User: I'd like to understand one surface of a DUF1573 domain-containing protein from Bacteroidota: a patch of loops and strand edges where greasy side chains sit beside charged ones. A nanobody covers it, and I want to know which mutations help. The target sequence is: MKKFIITAFIAVSGMIAQAQTTPEVENKKQADIAFDKETHDFGAIPQNIPATYTFTFKNSGKEPLIVTNAVASCGCTTPEWTKEPIMPGKKGFIKATYNAASLGVFNKAVTVMSNGKKGTLTLYIKGDVKAPGEIQPGSKTVN
The starting nanobody, and so the first incumbent (the best design so far), is: QVQLQESGGGLVQAGGSLRLSCAASGNIISTYANGWYRQAPGKEREFVAAILPNGGTSYADSVKGRFTISRDNAKNTVYLQMNSLKPEDTAVYYCASGNFRYWGQGTQVTVSS

Co-folded model of the target and the binder:
Amino acid sequence: MKKFIITAFIAVSGMIAQAQTTPEVENKKQADIAFDKETHDFGAIPQNIPATYTFTFKNSGKEPLIVTNAVASCGCTTPEWTKEPIMPGKKGFIKATYNAASLGVFNKAVTVMSNGKKGTLTLYIKGDVKAPGEIQPGSKTVN
Amino acid sequence: QVQLQESGGGLVQAGGSLRLSCAASGNIISTYANGWYRQAPGKEREFVAAILPNGGTSYADSVKGRFTISRDNAKNTVYLQMNSLKPEDTAVYYCASGNFRYWGQGTQVTVSS
């Protein structure tokens, strides 16, 4: 009885391991969205030249991830995002473009909605819009 | 070995409609993400639409509101309903299944102006 049980378990374990190469669904897992960073500071930027930053994320979950929407806190900010499903371990993006029409310091939110574990996340872009001629050459976040 | 067969392509006038079908030889439509990609002559293949195991959908911006992805799990088939077709939609349409691991041979869609 002991020897039979041990032999049967080994054989079943071997077959179960081979069956794991088939298309089985891991229904108990969820997609999960993980950003490298959630705030970007453009610093000083010139007026009326749109500034764009791309937030990169990884699907750290076990299920395909979809970004269902990204919504800016104002019409001054335009989000774009990866539309195709992001498979486990693969990367996607949320791109945010600020129109830089109003002078001065800004801090704008982009709310990201997904089928991931958290559901929603908030990203921030900030900076300081300067009048033309006030911007010194430097890291560029302009067109 | 999973095989995918697209059908329903053809020639249609602008403003018209087509329905693409993708029949899978294995039971994968309900268990994995499935979708459609397209490739126009001289262009890179681009995403069109996807449906997840839980029924969630996603669309490329260029087709959202005009195209609808759906499935019949009992028939192991995924569909793409294409309405308000434009000449820019002319391409070979590929079914992708098994979390986009498996691909069909493609079906030609031609939209005349």

Model: Everything I can say here, structures and outcomes alike, comes from a model's predictions; none of it was measured. In the modelled complex, the target offers P64, I66, P85 and M87 as greasy contacts, with K83 and E84 as charged ones. From the binder's framework, Y37 hydrogen-bonds to E84, F47 lies against K83, E84 and P85, and D61 forms a salt bridge with K83. In CDR2, A50 touches P85, L52 touches I66 and P85, and S58 meets I66 and hydrogen-bonds to the backbone of K83. A33 in CDR1 rests on P64. In CDR3, N99 contacts P64 and M87, while F100 covers P85 and M87.

User: Start with L52 in CDR2, which sits against the target's I66 and P85. Would you keep the L52F mutant or drop it?

Model: Drop it; predicted binding suffers badly, and the incumbent stays. The model finds no reliable placement for F52, so its new contacts are unknown. Phenylalanine is as greasy as leucine but bulkier, so a poor fit is a plausible cause.

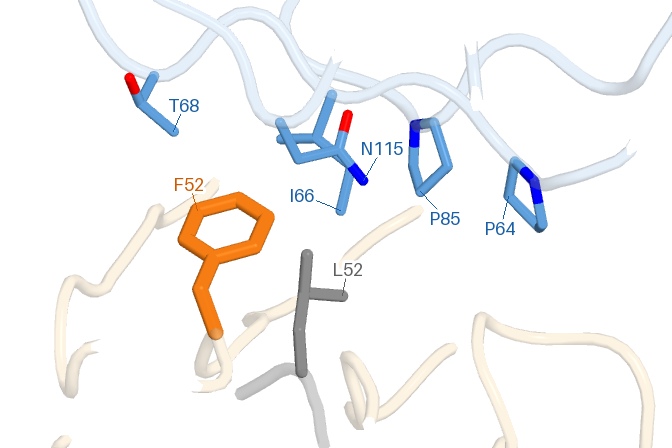
L52F in close-up, old side chain gray and new one orange, with the target's P64, I66, T68, P85 and N115 in blue. Only one of the repeated predictions is pictured each time, with dashes for its possible hydrogen bonds; only those that persist from model to model count as bonds in the text.

User: Next is N99 in CDR3, a polar residue touching the target's P64 and M87. Could you give me your best estimate of whether N99M strengthens, weakens or preserves binding?

Model: Weakens, by this estimate, and by a wide margin; the incumbent is unchanged. No trustworthy pose comes out for M99. Methionine might seem suited to greasy neighbours, but it is longer and lacks asparagine's polar amide. Either difference could be to blame.

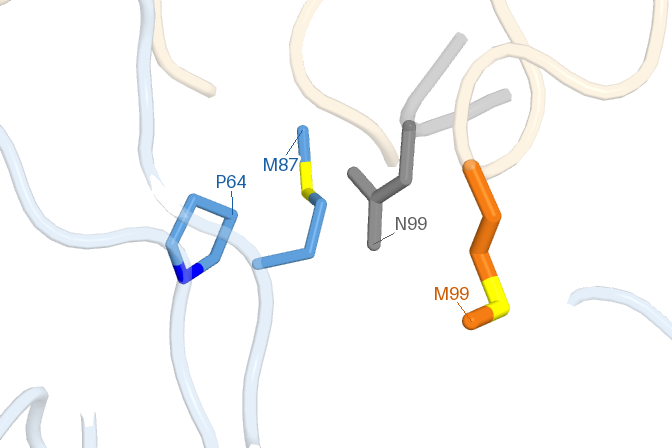
N99M laid onto the earlier design's pose, with the target's P64 and M87.

User: Now a double mutant, L52R with Y59F. L52 still covers I66 and P85, and Y59, also in CDR2, only grazes K83. For a short report answer, what is the expected effect on binding?

Model: Expected to diminish binding severely, so the incumbent remains. Neither new side chain can be placed with confidence. R52 would bring a positive charge to greasy contacts, a likely handicap, but the mutations came together and the prediction can't divide the blame.

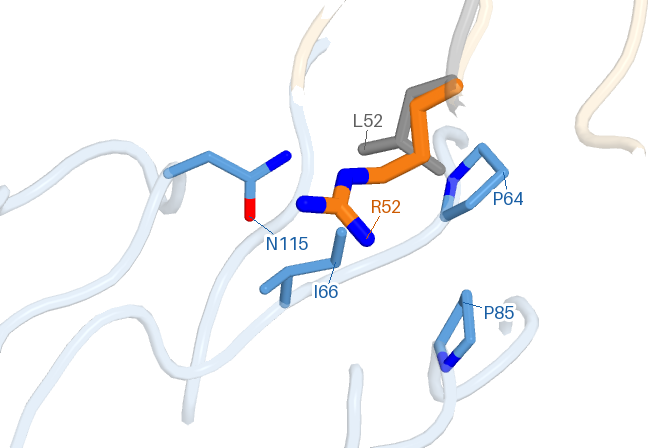
L52R laid onto the earlier design's pose, with the target's P64, I66, P85 and N115.

User: Back to CDR3, where F100 lies on the target's P85 and M87. Is the F100L mutant a gain or a loss for binding, in your view?

Model: Seemingly a loss, and a large one in the predictions; F100 stays in the incumbent. The model can't settle L100 into a dependable position. Leucine is still greasy but smaller and without the aromatic ring, so it may cover these neighbours less well.

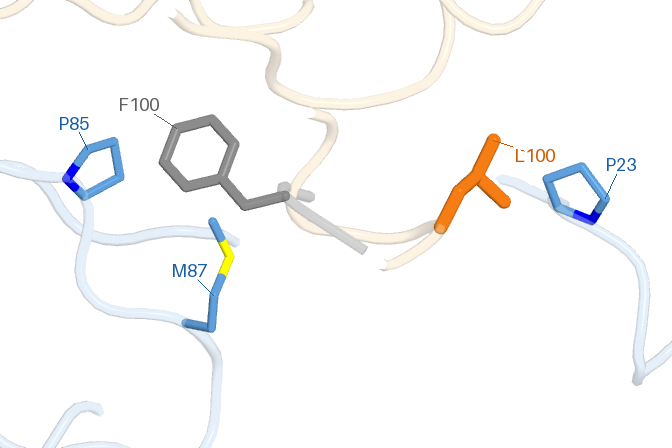
F100L laid onto the earlier design's pose, with the target's P23, P85 and M87.

User: Same position, very different chemistry: F100R trades the ring for a long, positively charged side chain. Any binding penalty?

Model: None; it's a predicted bonus, and this mutant becomes the incumbent. R100 forms a salt bridge with the target's E84 and keeps contact with M87, while the contact with P85 goes. Pairing opposite charges probably accounts for the improvement.

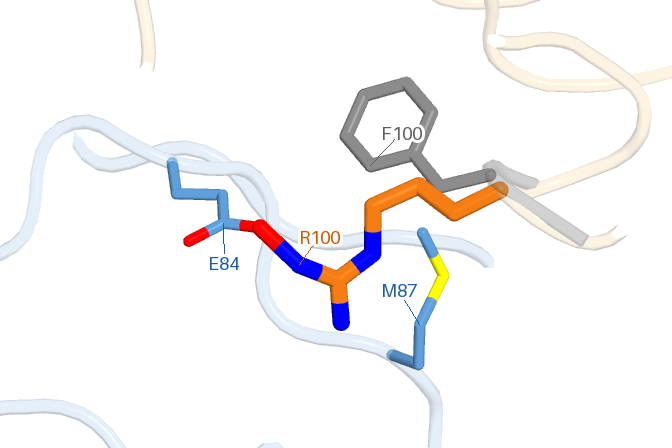
F100R, with the old binder laid onto the new pose, beside the target's E84 and M87.

User: From that new incumbent, take S30N together with R100L. S30 in CDR1 has no steady contact with the target, and R100 holds E84 and M87. Is this mutant going to bind the target worse?

Model: Yes, far worse, the model predicts, and the incumbent holds. Neither new residue gets a believable placement. R100L removes the charge that pairs with E84, which probably hurts, and leucine alone at this position also did badly against F100. Still, S30N came along, so its share is unknown.

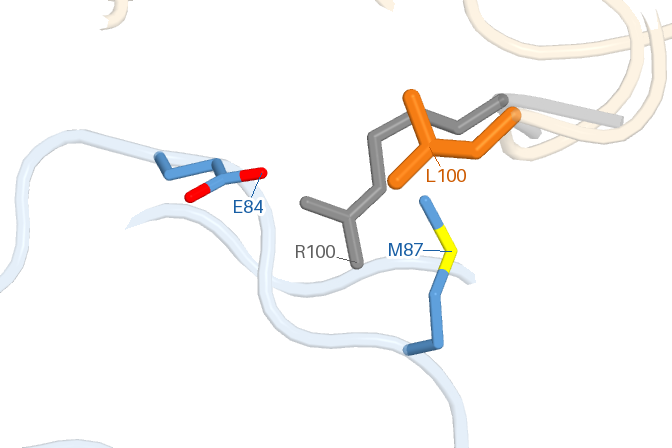
R100L laid onto the earlier design's pose, with the target's E84 and M87.

User: A33 in CDR1 is small and touches the target's P64. Would you keep the A33K mutant or drop it?

Model: Drop it; binding is predicted to suffer heavily, and the incumbent keeps A33. The model offers no firm position for K33. A long, charged side chain is probably a poor match for a greasy neighbour such as P64.

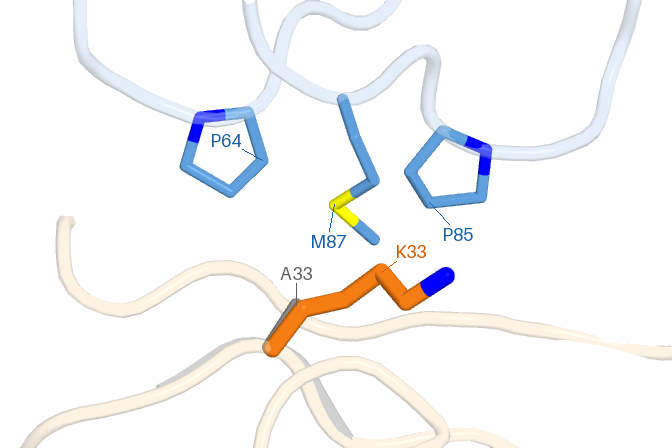
A33K laid onto the earlier design's pose, with the target's P64, P85 and M87.

User: What about S30 by itself, changed to a large aromatic? It has no steady target contact. Does S30Y strengthen, weaken or preserve binding?

Model: Weakens, by this estimate, though less drastically than A33K; the incumbent stands. Y30 finds no steady target contact either, yet the binder's pose shifts. The contacts don't reveal why that costs binding.

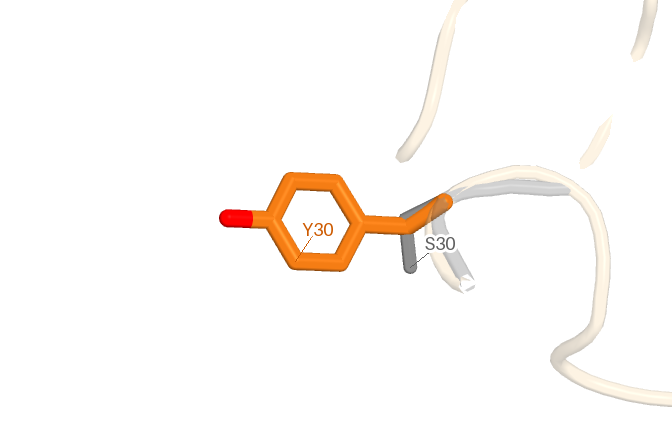
S30Y, with the old binder laid onto the new pose; no target residue is close enough to be drawn.

User: Then a pair, A33L with G56Q. A33 rests on P64, and G56 in CDR2 just brushes I66. What is the expected effect on binding?

Model: Expected to enhance binding, so this double mutant is the new incumbent. L33 reaches both P64 and P85, and Q56 lightly touches I66, T68 and N115. More greasy cover from L33 and some polar reach from Q56 may both help, but nothing here separates them.

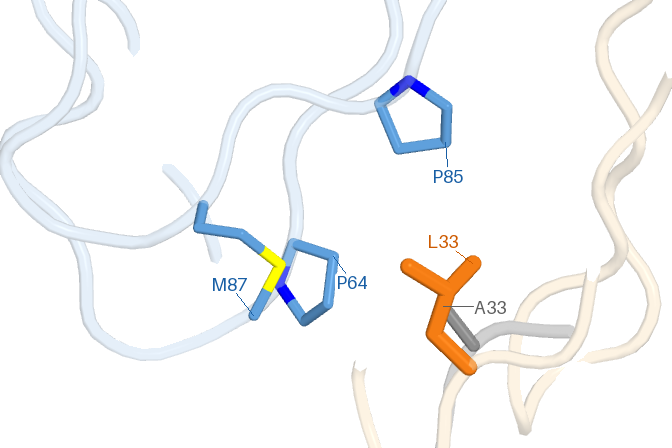
A33L in close-up, with the target's P64, P85 and M87.

User: R100 now bridges to E84 and lies on M87. R100K keeps the positive charge on a different side chain. A gain or a loss?

Model: Seemingly neither; predicted binding is about the same, and the incumbent keeps R100. K100 retains the salt bridge with E84 but loses the contact with M87, and the pose shifts. The shared charge is the likely reason the two come out level.

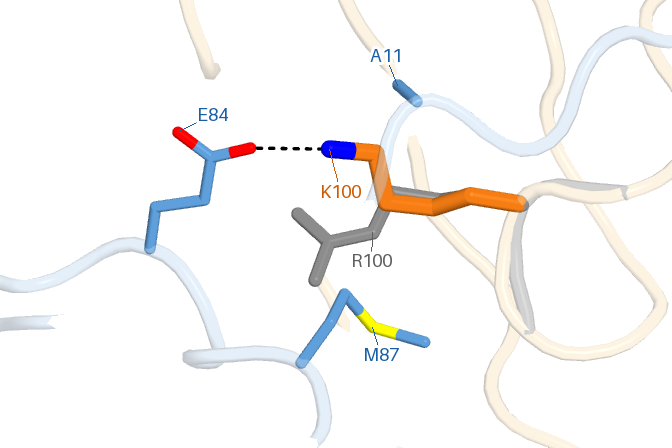
R100K, with the old binder laid onto the new pose, beside the target's A11, E84 and M87.

User: Now L33V with T57V. L33 covers P64 and P85, while T57 in CDR2 only skims I66. Any binding penalty?

Model: Yes, a predicted penalty, so the incumbent is kept. Oddly, V33 still touches P64 and P85 and adds M87, V57 still skims I66, and Q56 gains a hydrogen bond to N115. The contacts don't explain the loss, and with two mutations it can't be assigned to either.

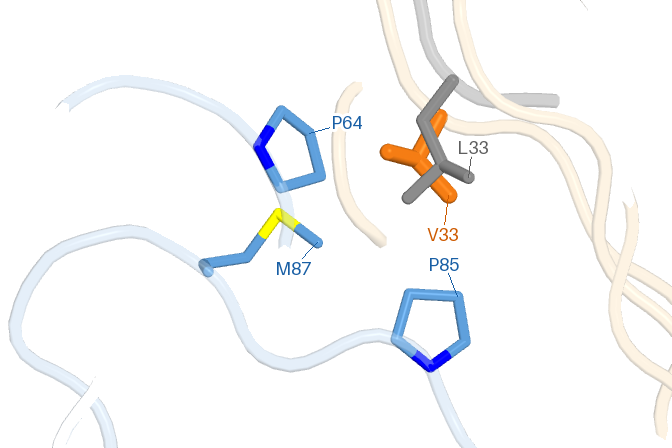
L33V in close-up, with the target's P64, P85 and M87.

User: Another pair: L52F with Q56H. In the incumbent, L52 lies on P64 and I66, and Q56 grazes I66, T68 and N115. Is this mutant going to bind worse?

Model: Yes, much worse by prediction, and the incumbent survives. The model moves the binder to a different part of the target: F52 now sits among A44, I45, P46, K130 and P132, and H56 against P46 and I49. The bulk of F52 may again be unwelcome at the original site, though Q56H could contribute.

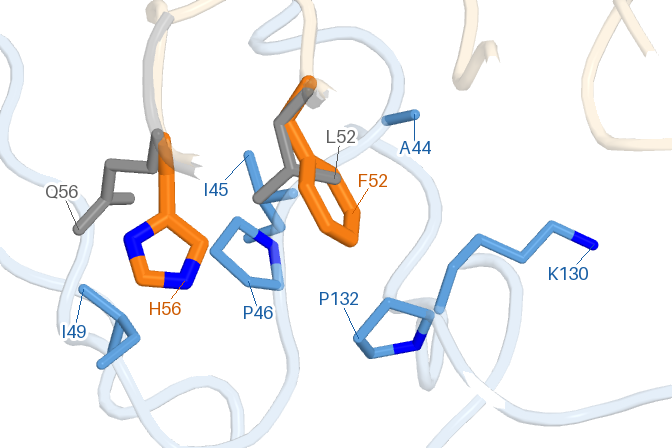
L52F and Q56H, with the old binder laid onto the new pose, beside the target's A44, I45, P46, I49, K130 and P132.

User: Let's try an aromatic in CDR1: L33F, paired with Y59V. L33 touches P64 and P85, and Y59 barely reaches K83. Keep it or drop it?

Model: Drop it; predicted binding suffers, and the incumbent retains L33 and Y59. F33 touches P64, P85 and M87, and V59 still only grazes K83. An extra neighbour for F33 brings no benefit overall, and the contacts don't say which mutation does the harm.

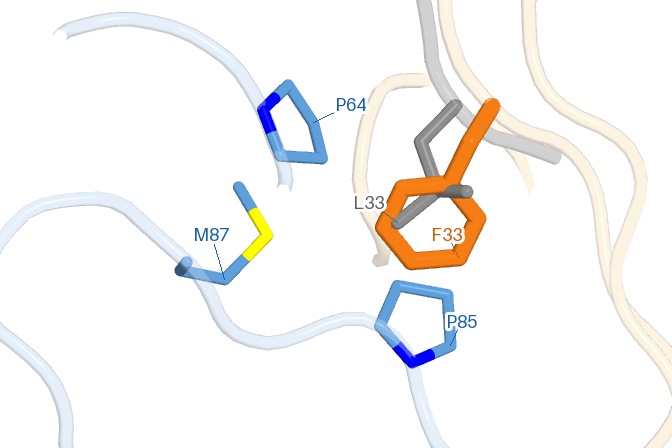
L33F in close-up, with the target's P64, P85 and M87.

User: T57 alone, then, which merely brushes I66. Does T57Y strengthen, weaken or preserve binding?

Model: Strengthens, by this estimate, and the mutant takes over as incumbent. Y57 makes light contact with T68 as well as I66. A larger aromatic side chain with a polar end may give a little more cover here, but such faint contacts explain the gain only in part.

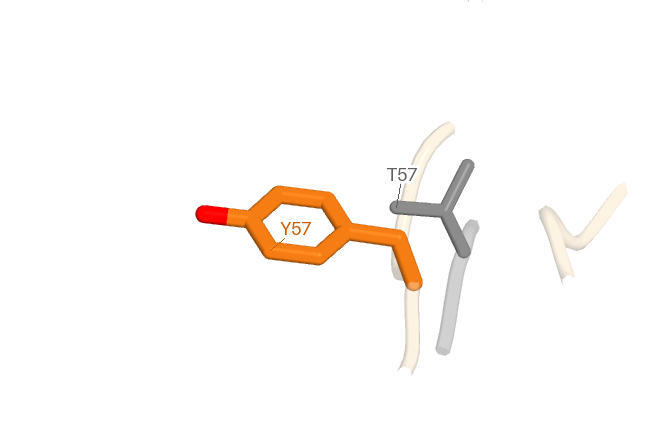
T57Y in close-up; no target residue is close enough to be drawn.

User: And L52 once more, now against I66 and N115. What is the expected effect of L52Y?

Model: Expected to diminish binding sharply, leaving the incumbent in place. Y52 has no position the model can stand behind. Like phenylalanine, tyrosine is bulkier than leucine, so size is again a reasonable suspect.

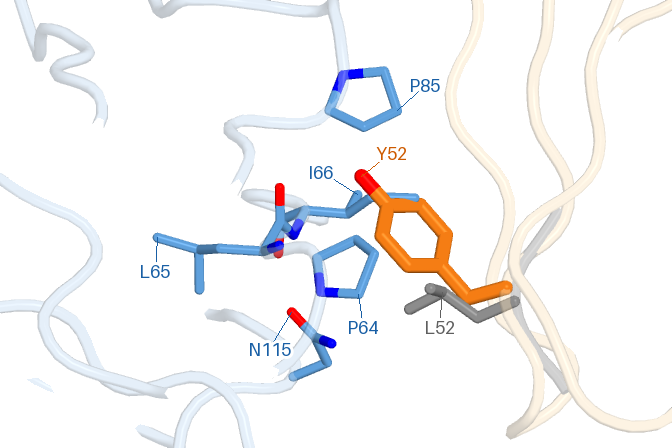
L52Y laid onto the earlier design's pose, with the target's P64, L65, I66, P85 and N115.

User: Which design comes out on top overall?

Model: The T57Y mutant, which carries A33L, G56Q, T57Y and F100R relative to the start. It is predicted to bind far better than the starting nanobody, with a confidently modelled interface. Its sequence is: QVQLQESGGGLVQAGGSLRLSCAASGNIISTYLNGWYRQAPGKEREFVAAILPNGQYSYADSVKGRFTISRDNAKNTVYLQMNSLKPEDTAVYYCASGNRRYWGQGTQVTVSS

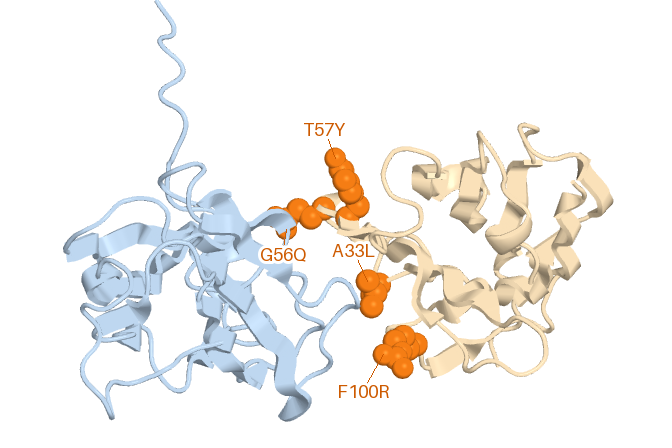
The whole final complex, target pale blue and binder pale orange, with the side chains that differ from the start as orange spheres.

User: So what does this target want from a binder?

Model: The predictions favor a positive charge at position 100, facing E84: arginine and lysine come out level, phenylalanine trails arginine, and leucine fails. At 52 they favor leucine against I66; phenylalanine and tyrosine each fail alone, and arginine fails in a pair, so avoid bulk and probably charge there.

At 33, near P64 and P85, a mid-sized greasy residue looks best. Leucine arrived alongside G56Q, and valine and phenylalanine lost in pairs, so that preference is tentative; lysine alone is clearly disfavored. Tyrosine is favored at 57, while glutamine at 56 is promising but never isolated. Keep N99 over methionine, and S30 over tyrosine, even though S30 touches nothing steadily.

The rest of the interface went untested, but its modelled contacts argue for keeping it: D61 pairs its negative charge with K83, S58 hydrogen-bonds to K83's backbone, Y37 does so with E84, and F47 and A50 cover P85. Above all, match the charges of K83 and E84, and keep the greasy contacts snug rather than oversized.